The starting design is a 91-residue minibinder that rests two helices and the loop between them against plasmid stabilization system protein ParE from Hyphomicrobiales. All structures and binding outcomes described here are computed predictions, not measurements.

Target sequence: MRLRLTRTAARQLDHVLADIARHNPSGADAVRRRIGACLELLLRHPYAGQTTDRRGIRRIVVSPYPYIMTYRVGADEVIVRTIRHTARRPGA

Starting binder sequence: ENVSEDQALQILLDNAKYPKADESLKTYAEVIKKNIKSKKARKIAKEILKLKGKKVTKKTAKKVKKKLSKYFGEMSDKSFYKLAKFLVAGQ

Structure prediction before any mutation:
């Protein structure tokens, strides 16, 4: 099982981490490590994420941080599509 | 980087509280049951498996959920009931 990020996801990851790092460099490192932990979990359990309204698209919250990754499960890969702030959705 | 089994379990538990996680509850039960290195997973499985050999009902599952409220307090009673059934049935 391989991991891939779309160009959008890679750009969003860089943006999220840079934004945090402006105020809290150690906080950015903690978020980066938790994103890595979520990705490793998905490689072992690709269907651990929640379903969404879009067919084949799942999401996982980068708990305890307020970020969501959306992803797809391919034949032999997990494809991360977006990494964004959870915003205001209490149940998402 | 390496993800500890305890850390992986915590990520799953934090995600299980969301309503659309219901489609993944079978996966969560499998992780809990097979994660023998995690103290959290063993405690969760021990409490839920007290229902083994009994009828898992919404009432009995709700009592177990209360004892595990540290982990499942924000999960719906319905979702926890399904999780408990998957975990017990997987024995």
């Amino acid at each position: 099982m391989r991991l891939r990020l779309t160009r959008t996801a890679a750009r969003q990851l860089d943006h999220v981490l840079a934004d945090i790092a402006r105020h809290n460099p150690s906080g950015a490192d903690a978020v980066r490590r938790r994103i890595g932990a979520c990705l490793e979990l998905l490689l072992r359990h690709p269907y651990a994420g929640q379903t969404t309204d879009r067919r084949g698209i799942r999401r996982i919250v980068v708990s305890p941080y307020p970020y969501i990754m959306t992803y797809r499960v391919g034949a032999d890969e997990v494809i991360v599509r977006t990494i964004r702030h959870t915003a205001r959705r209490p149940g998402a | 980087e390496n993800v500890s089994e305890d850390q992986a379990l915590q990520i799953l538990l934090d995600n299980a509280k969301y309503p659309k996680a219901d489609e993944s509850l079978k996966t969560y039960a499998e992780v809990i049951k097979k994660n023998i290195k995690s103290k959290k997973a063993r405690k969760i499985a021990k409490e839920i498996l007290k229902l083994k050999g009994k009828k898992v009902t919404k009432k009995t599952a709700k009592k177990v959920k209360k004892k595990l409220s540290k982990y499942f307090g924000e999960m719906s009673d319905k979702s926890f009931y399904k999780l408990a059934k998957f975990l017990v049935a997987g024995q």

On the binder's first helix, I11 lies against R34, A37, C38 and L41 of a target helix, while D14 and N15 hydrogen bond to target S63 and the backbone of target V61, respectively. The connecting loop runs past target Q50 and T51. The second helix brings binder S24, T27, Y28 and V31 up to the target loop spanning H45 to G49. Each variant is compared with the parent sequence, meaning the best design so far, and every edit is to the binder.

The T27V edit is predicted to help binding. Threonine at this second-helix position touches only target H45, whereas valine also reaches target Y47 and A48. The two side chains are similar in shape, so exchanging a hydroxyl for a methyl probably suits this patch of rings and small nonpolar groups. The gain comes despite losses elsewhere, including a salt bridge from binder K20 to target D53. T27V enters the parent sequence.

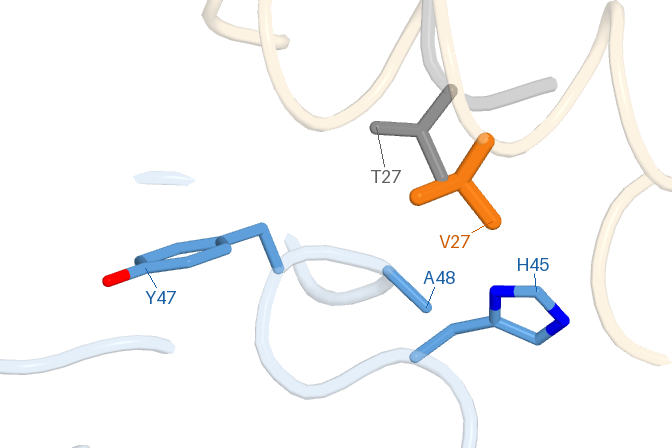
T27V beside target H45, Y47 and A48, with the old side chain in gray, the new one in orange and the target residues in blue. The close-ups each come from a single predicted structure, whose polar contacts are dashed; a bond that most other predictions lack is treated as absent in the text.

For the A21D variant, the computed verdict is strongly beneficial. Alanine in the binder's loop only grazes target T51. Aspartate settles against that residue and forms a salt bridge with R58 on a target strand. Pairing a negative charge with this arginine is the likely source of the gain, and A21D is carried forward.

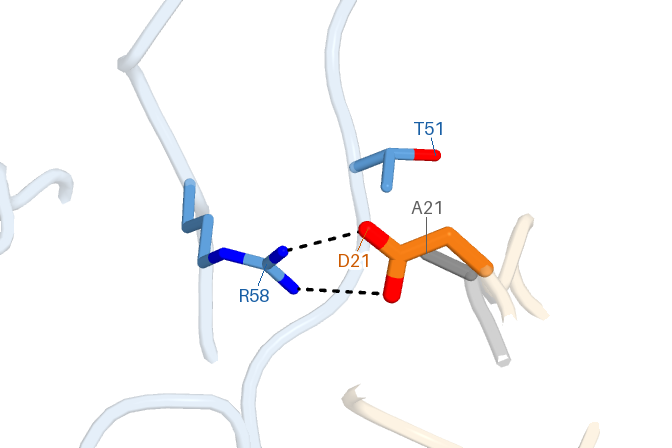
A21D with target T51 and R58.

With I11R/Y18F, the binder is predicted to hold the target far less tightly. In the parent sequence, I11 nestles among target R34, A37, C38, L41 and I60, and Y18 lies against target Q50 and V61. The variant cannot be placed reliably, so its contacts are unknown. Arginine would bring a positive charge into a largely nonpolar site beside another arginine, a plausible cause, but its effect cannot be separated from the loss of the tyrosine hydroxyl. Neither edit is kept.

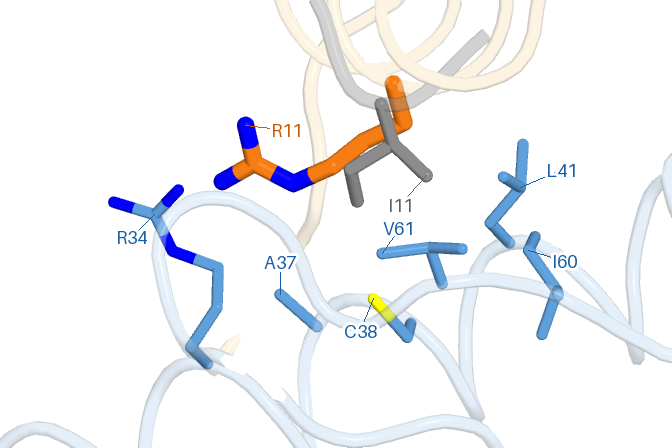
I11R with target R34, A37, C38, L41, I60 and V61.

Following E23I/S24W, the binder is expected to bind much more weakly. Before the edits, E23 rests against target Y47, and S24 hydrogen bonds to the backbone of target A48. No dependable arrangement emerges for the variant. Tryptophan may be too large for a position so near the target backbone, although this pair does not isolate it. The parent sequence stands.

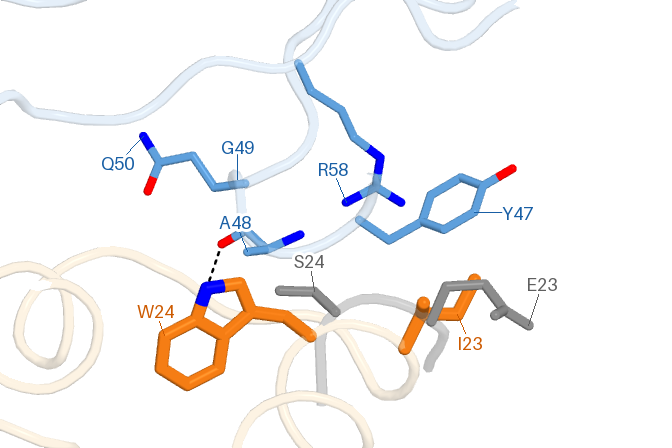
E23I/S24W with target Y47, A48, G49, Q50 and R58.

Following I11W/P19N, the modelled complex shows severely impaired binding. Tryptophan keeps the neighbours of I11 and extends to target S63. In the loop, P19 has a backbone hydrogen bond with target T51, whereas N19 bonds to and touches target Q50. Binder E30 also loses contact with target H45. Crowding by the large ring or the loss of proline's rigidity could be responsible, and both edits are dropped.

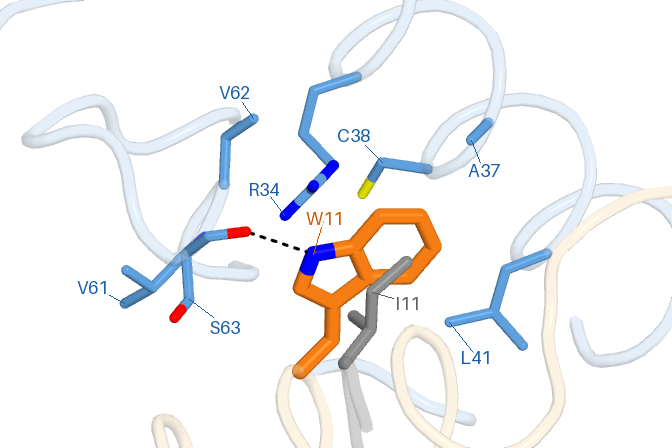
I11W with target R34, A37, C38, L41 and V61 through S63.

The P19N/V27L pair is predicted to hurt binding badly. It alters both the proline that pairs with the backbone of target T51 and the valine seated against target H45, Y47 and A48. The resulting complex is too uncertain to interpret. P19N has now appeared in two poor variants, which casts suspicion on it, but the longer leucine might also fit badly. The parent sequence retains P19 and V27.

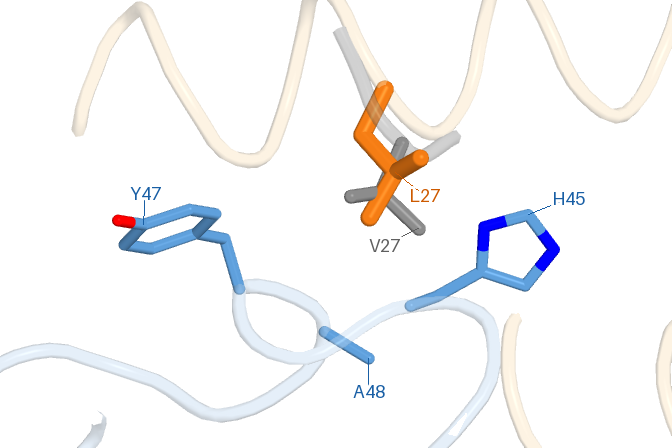
V27L with target H45, Y47 and A48.

The predicted verdict on I11V is detrimental. Valine, one carbon smaller, still meets target C38, L41 and I60 but no longer reaches target R34 and A37. Nonpolar character alone therefore seems insufficient here, since the side chain must also span the site. I11 stays.

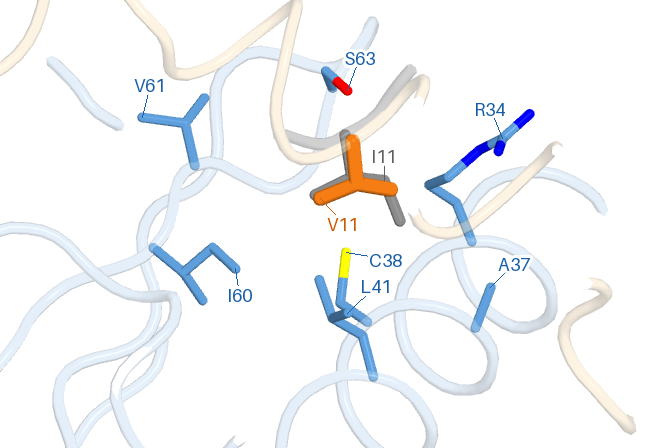
I11V with target R34, A37, C38, L41, I60, V61 and S63.

With V31Q, the modelled binder appears to grip the target much less tightly. Valine on the second helix leans against target H45, and glutamine replaces that contact with a hydrogen bond. The bond from binder S24 to target A48 disappears, as does the contact of binder E30 with target H45. The new hydrogen bond, which must compete with water, is probably poor compensation for nonpolar contact with the ring. The edit is set aside.

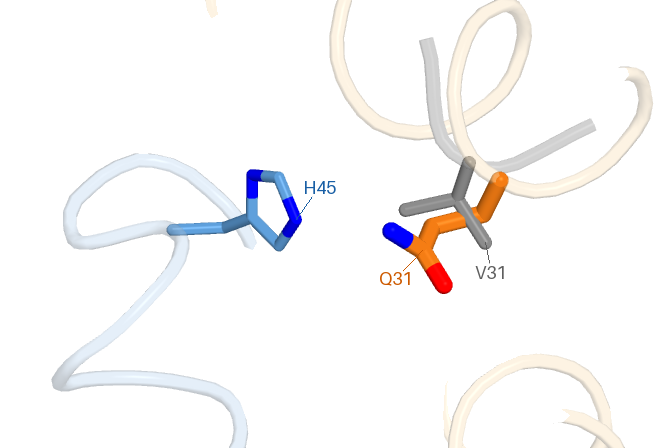
V31Q with target H45.

Following E1N/Q7E, the binder is predicted to bind more strongly. Binder position 1 has no lasting contact with the target before or after. On the first helix, Q7 only brushes target R34 and A37, while E7 lies against both and forms a salt bridge with the arginine. That charge pair offers a plausible explanation, though neither edit is tested alone. Both join the parent sequence.

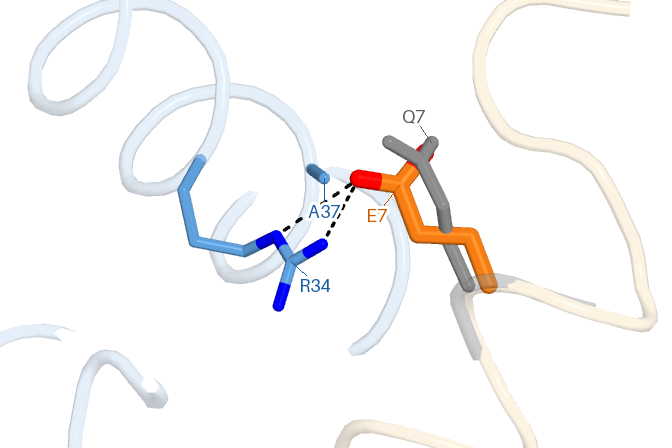
Q7E with target R34 and A37.

Following S24I, the computed complex shows greatly impaired binding. Isoleucine touches target G49 and Q50 but has no hydroxyl to reproduce serine's hydrogen bond to the backbone of target A48. The disturbance spreads, as binder I11, L12 and P19 lose their respective contacts with target I60, A48 and T51. This suggests that a bulkier side chain here shifts the binder out of its seat. S24 is retained.

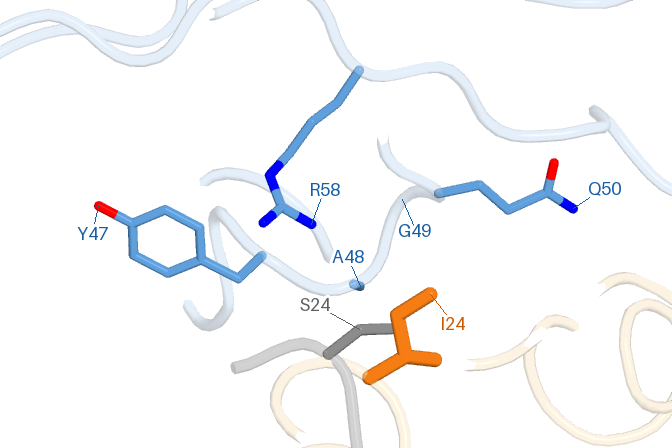
S24I with target Y47, A48, G49, Q50 and R58.

The V31I edit seems not to matter for predicted binding. Isoleucine rests on target H45 as valine does, and a lost contact between binder L12 and target A48 carries no evident cost. The position apparently accepts a slightly larger nonpolar group. With no gain, the parent sequence keeps V31.

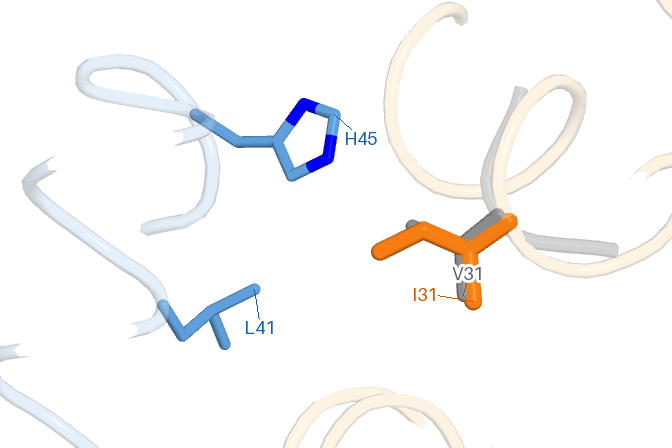
V31I with target L41 and H45.

For E23L, the computed verdict is inconsequential. Glutamate and leucine both lie against target Y47, which suggests that this contact uses the carbon portion of the side chain and does not need the charge. The edit is not carried forward.

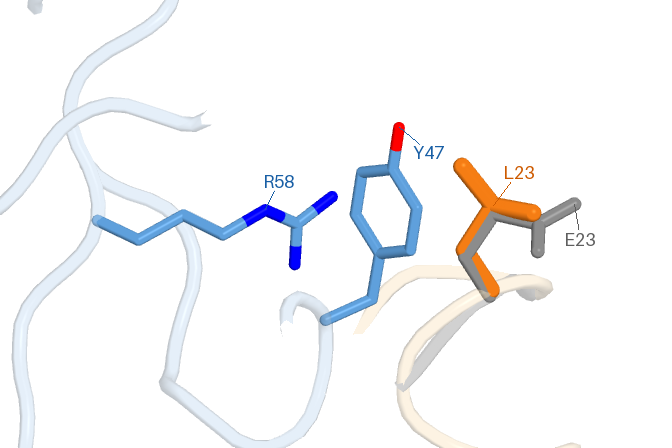
E23L with target Y47 and R58.

With E30Y, the binder is expected to hold the target about as tightly as before. Tyrosine takes over glutamate's contact with target H45, and binder L12 loses touch with target A48. The aromatic ring finds no additional partner from this second-helix position, and E30 remains in the parent sequence.

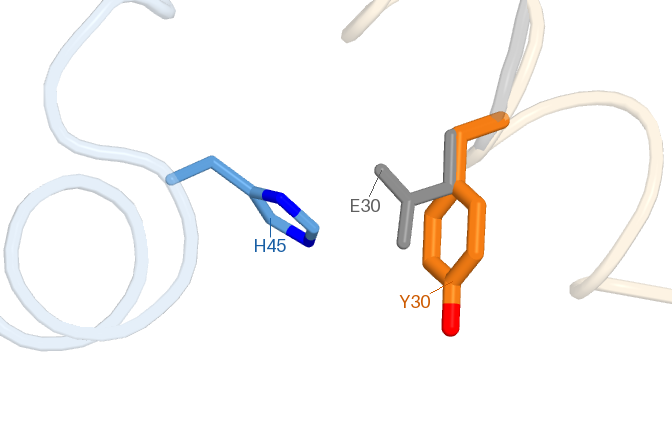
E30Y with target H45.

Following V31M, the binder is predicted to bind about as strongly as the parent sequence, which stays unchanged. Methionine preserves the nonpolar contact with target H45. Binder S24 loses its bond to target A48, and binder E30 its contact with target H45, just as with V31Q. Those losses alone therefore seem unable to explain the glutamine result, leaving polarity at position 31 as the likelier cause.

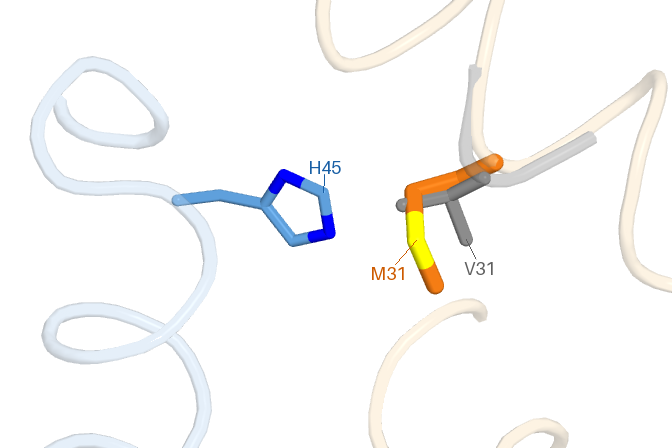
V31M with target H45.

Following D21S, the modelled complex shows sharply impaired binding. Serine still hydrogen bonds to target R58, but the salt bridge and the contact with target T51 are gone, and binder I11 separates from target I60. Since alanine and serine both fare much worse than aspartate, the negative charge appears to be what counts. D21 is kept.

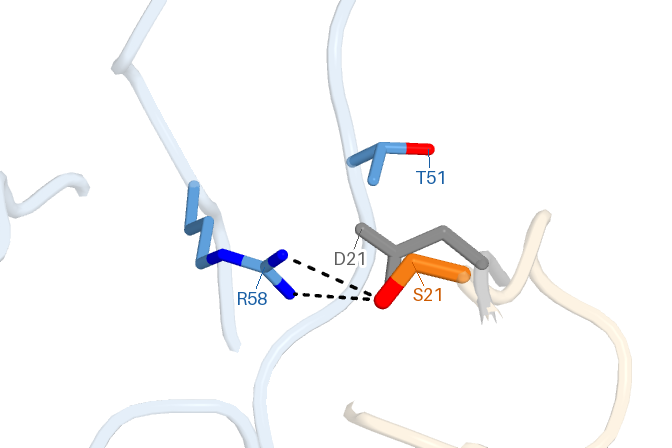
D21S with target T51 and R58.

The E7Y edit is predicted to hurt binding. Tyrosine stays against target A37 but gives up both the contact and the salt bridge with target R34. Binder D14 also loses its hydrogen bond to target S63. This single edit supports the inference that glutamate contributes by pairing with the arginine, and E7 stays.

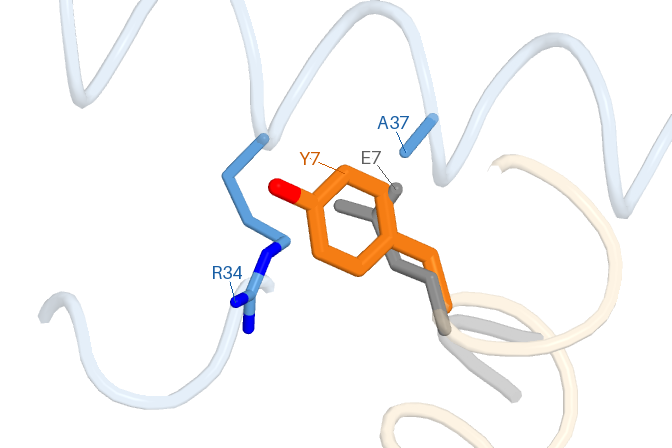
E7Y with target R34 and A37.

The predicted verdict on N15Y/S24V is strongly detrimental. Both original residues hydrogen bond to the target's main chain, N15 at target V61 and S24 at target A48. The variant yields no trustworthy placement from which to read new contacts. Replacing compact polar groups with bulkier ones may disrupt both attachments. That would agree with the S24I result, but the share due to N15Y is unknown. Neither edit is adopted.

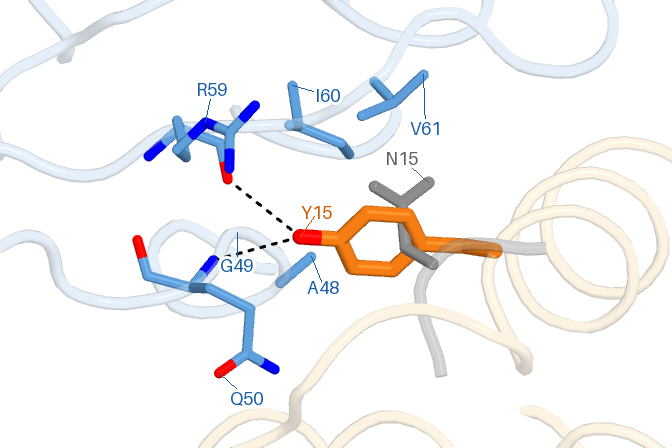
N15Y with target A48, G49, Q50, R59, I60 and V61.

With P19T/D21W, the binder is expected to bind far less tightly. In the parent sequence, these loop residues supply the backbone bond to target T51 and the salt bridge to target R58. Where the variant sits is unresolved. Tryptophan removes the charge that D21S suggests is important, and threonine may loosen the loop, but their effects cannot be separated. Both edits are discarded.

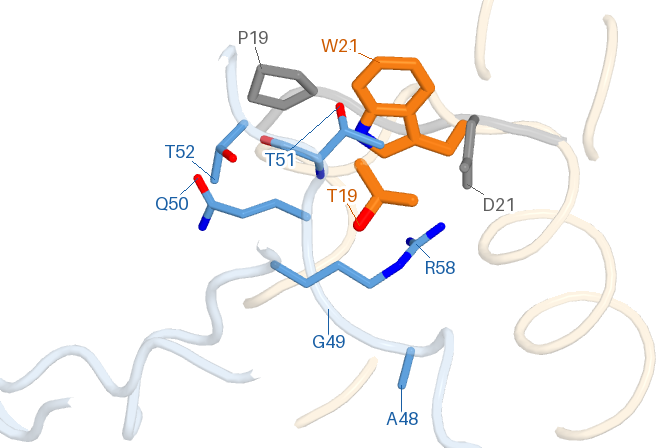
P19T/D21W laid onto the pose of the parent sequence, with target A48 through T52 and R58.

The best design overall carries E1N/Q7E/A21D/T27V and is predicted to bind much more strongly than the starting design, with a confidently modelled interface.

Final binder sequence: NNVSEDEALQILLDNAKYPKDDESLKVYAEVIKKNIKSKKARKIAKEILKLKGKKVTKKTAKKVKKKLSKYFGEMSDKSFYKLAKFLVAGQ

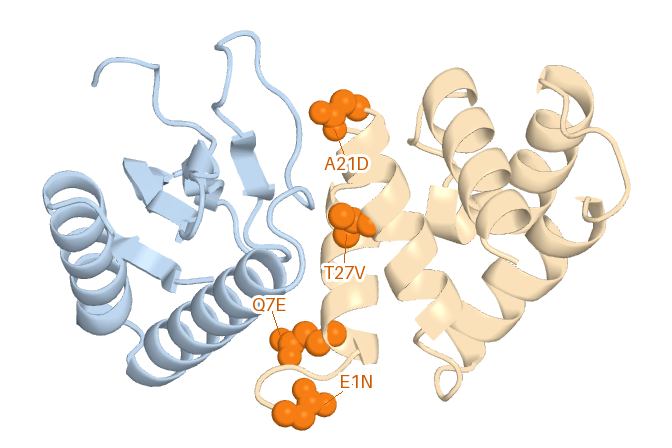
The whole final complex, with the target in pale blue, the binder in pale orange and the side chains that differ from the start as orange spheres.

Against this target, the predictions favor closely fitted nonpolar contacts supported by acidic residues facing the target's arginines. Binder position 21 does best with aspartate opposite target R58, and a neutral hydrogen bond is a poor substitute. Glutamate at position 7 appears to serve a similar, smaller role opposite target R34. Isoleucine at position 11 spans the site around target A37, C38, L41 and I60, and valine at position 27 suits target H45, Y47 and A48. Position 31 accepts valine, isoleucine or methionine against target H45, while positions 23 and 30 tolerate the replacements tried without benefit.

The predictions also favor a small polar serine at binder position 24, close to the target backbone. Keeping binder N15, Y18 and P19 is prudent, although the evidence comes only from paired edits. The changes they disfavor most clearly are removing the acids at positions 7 and 21, shortening I11, adding bulk at position 24 and placing a polar amide at position 31. Charged or very large residues at position 11 are also suspect.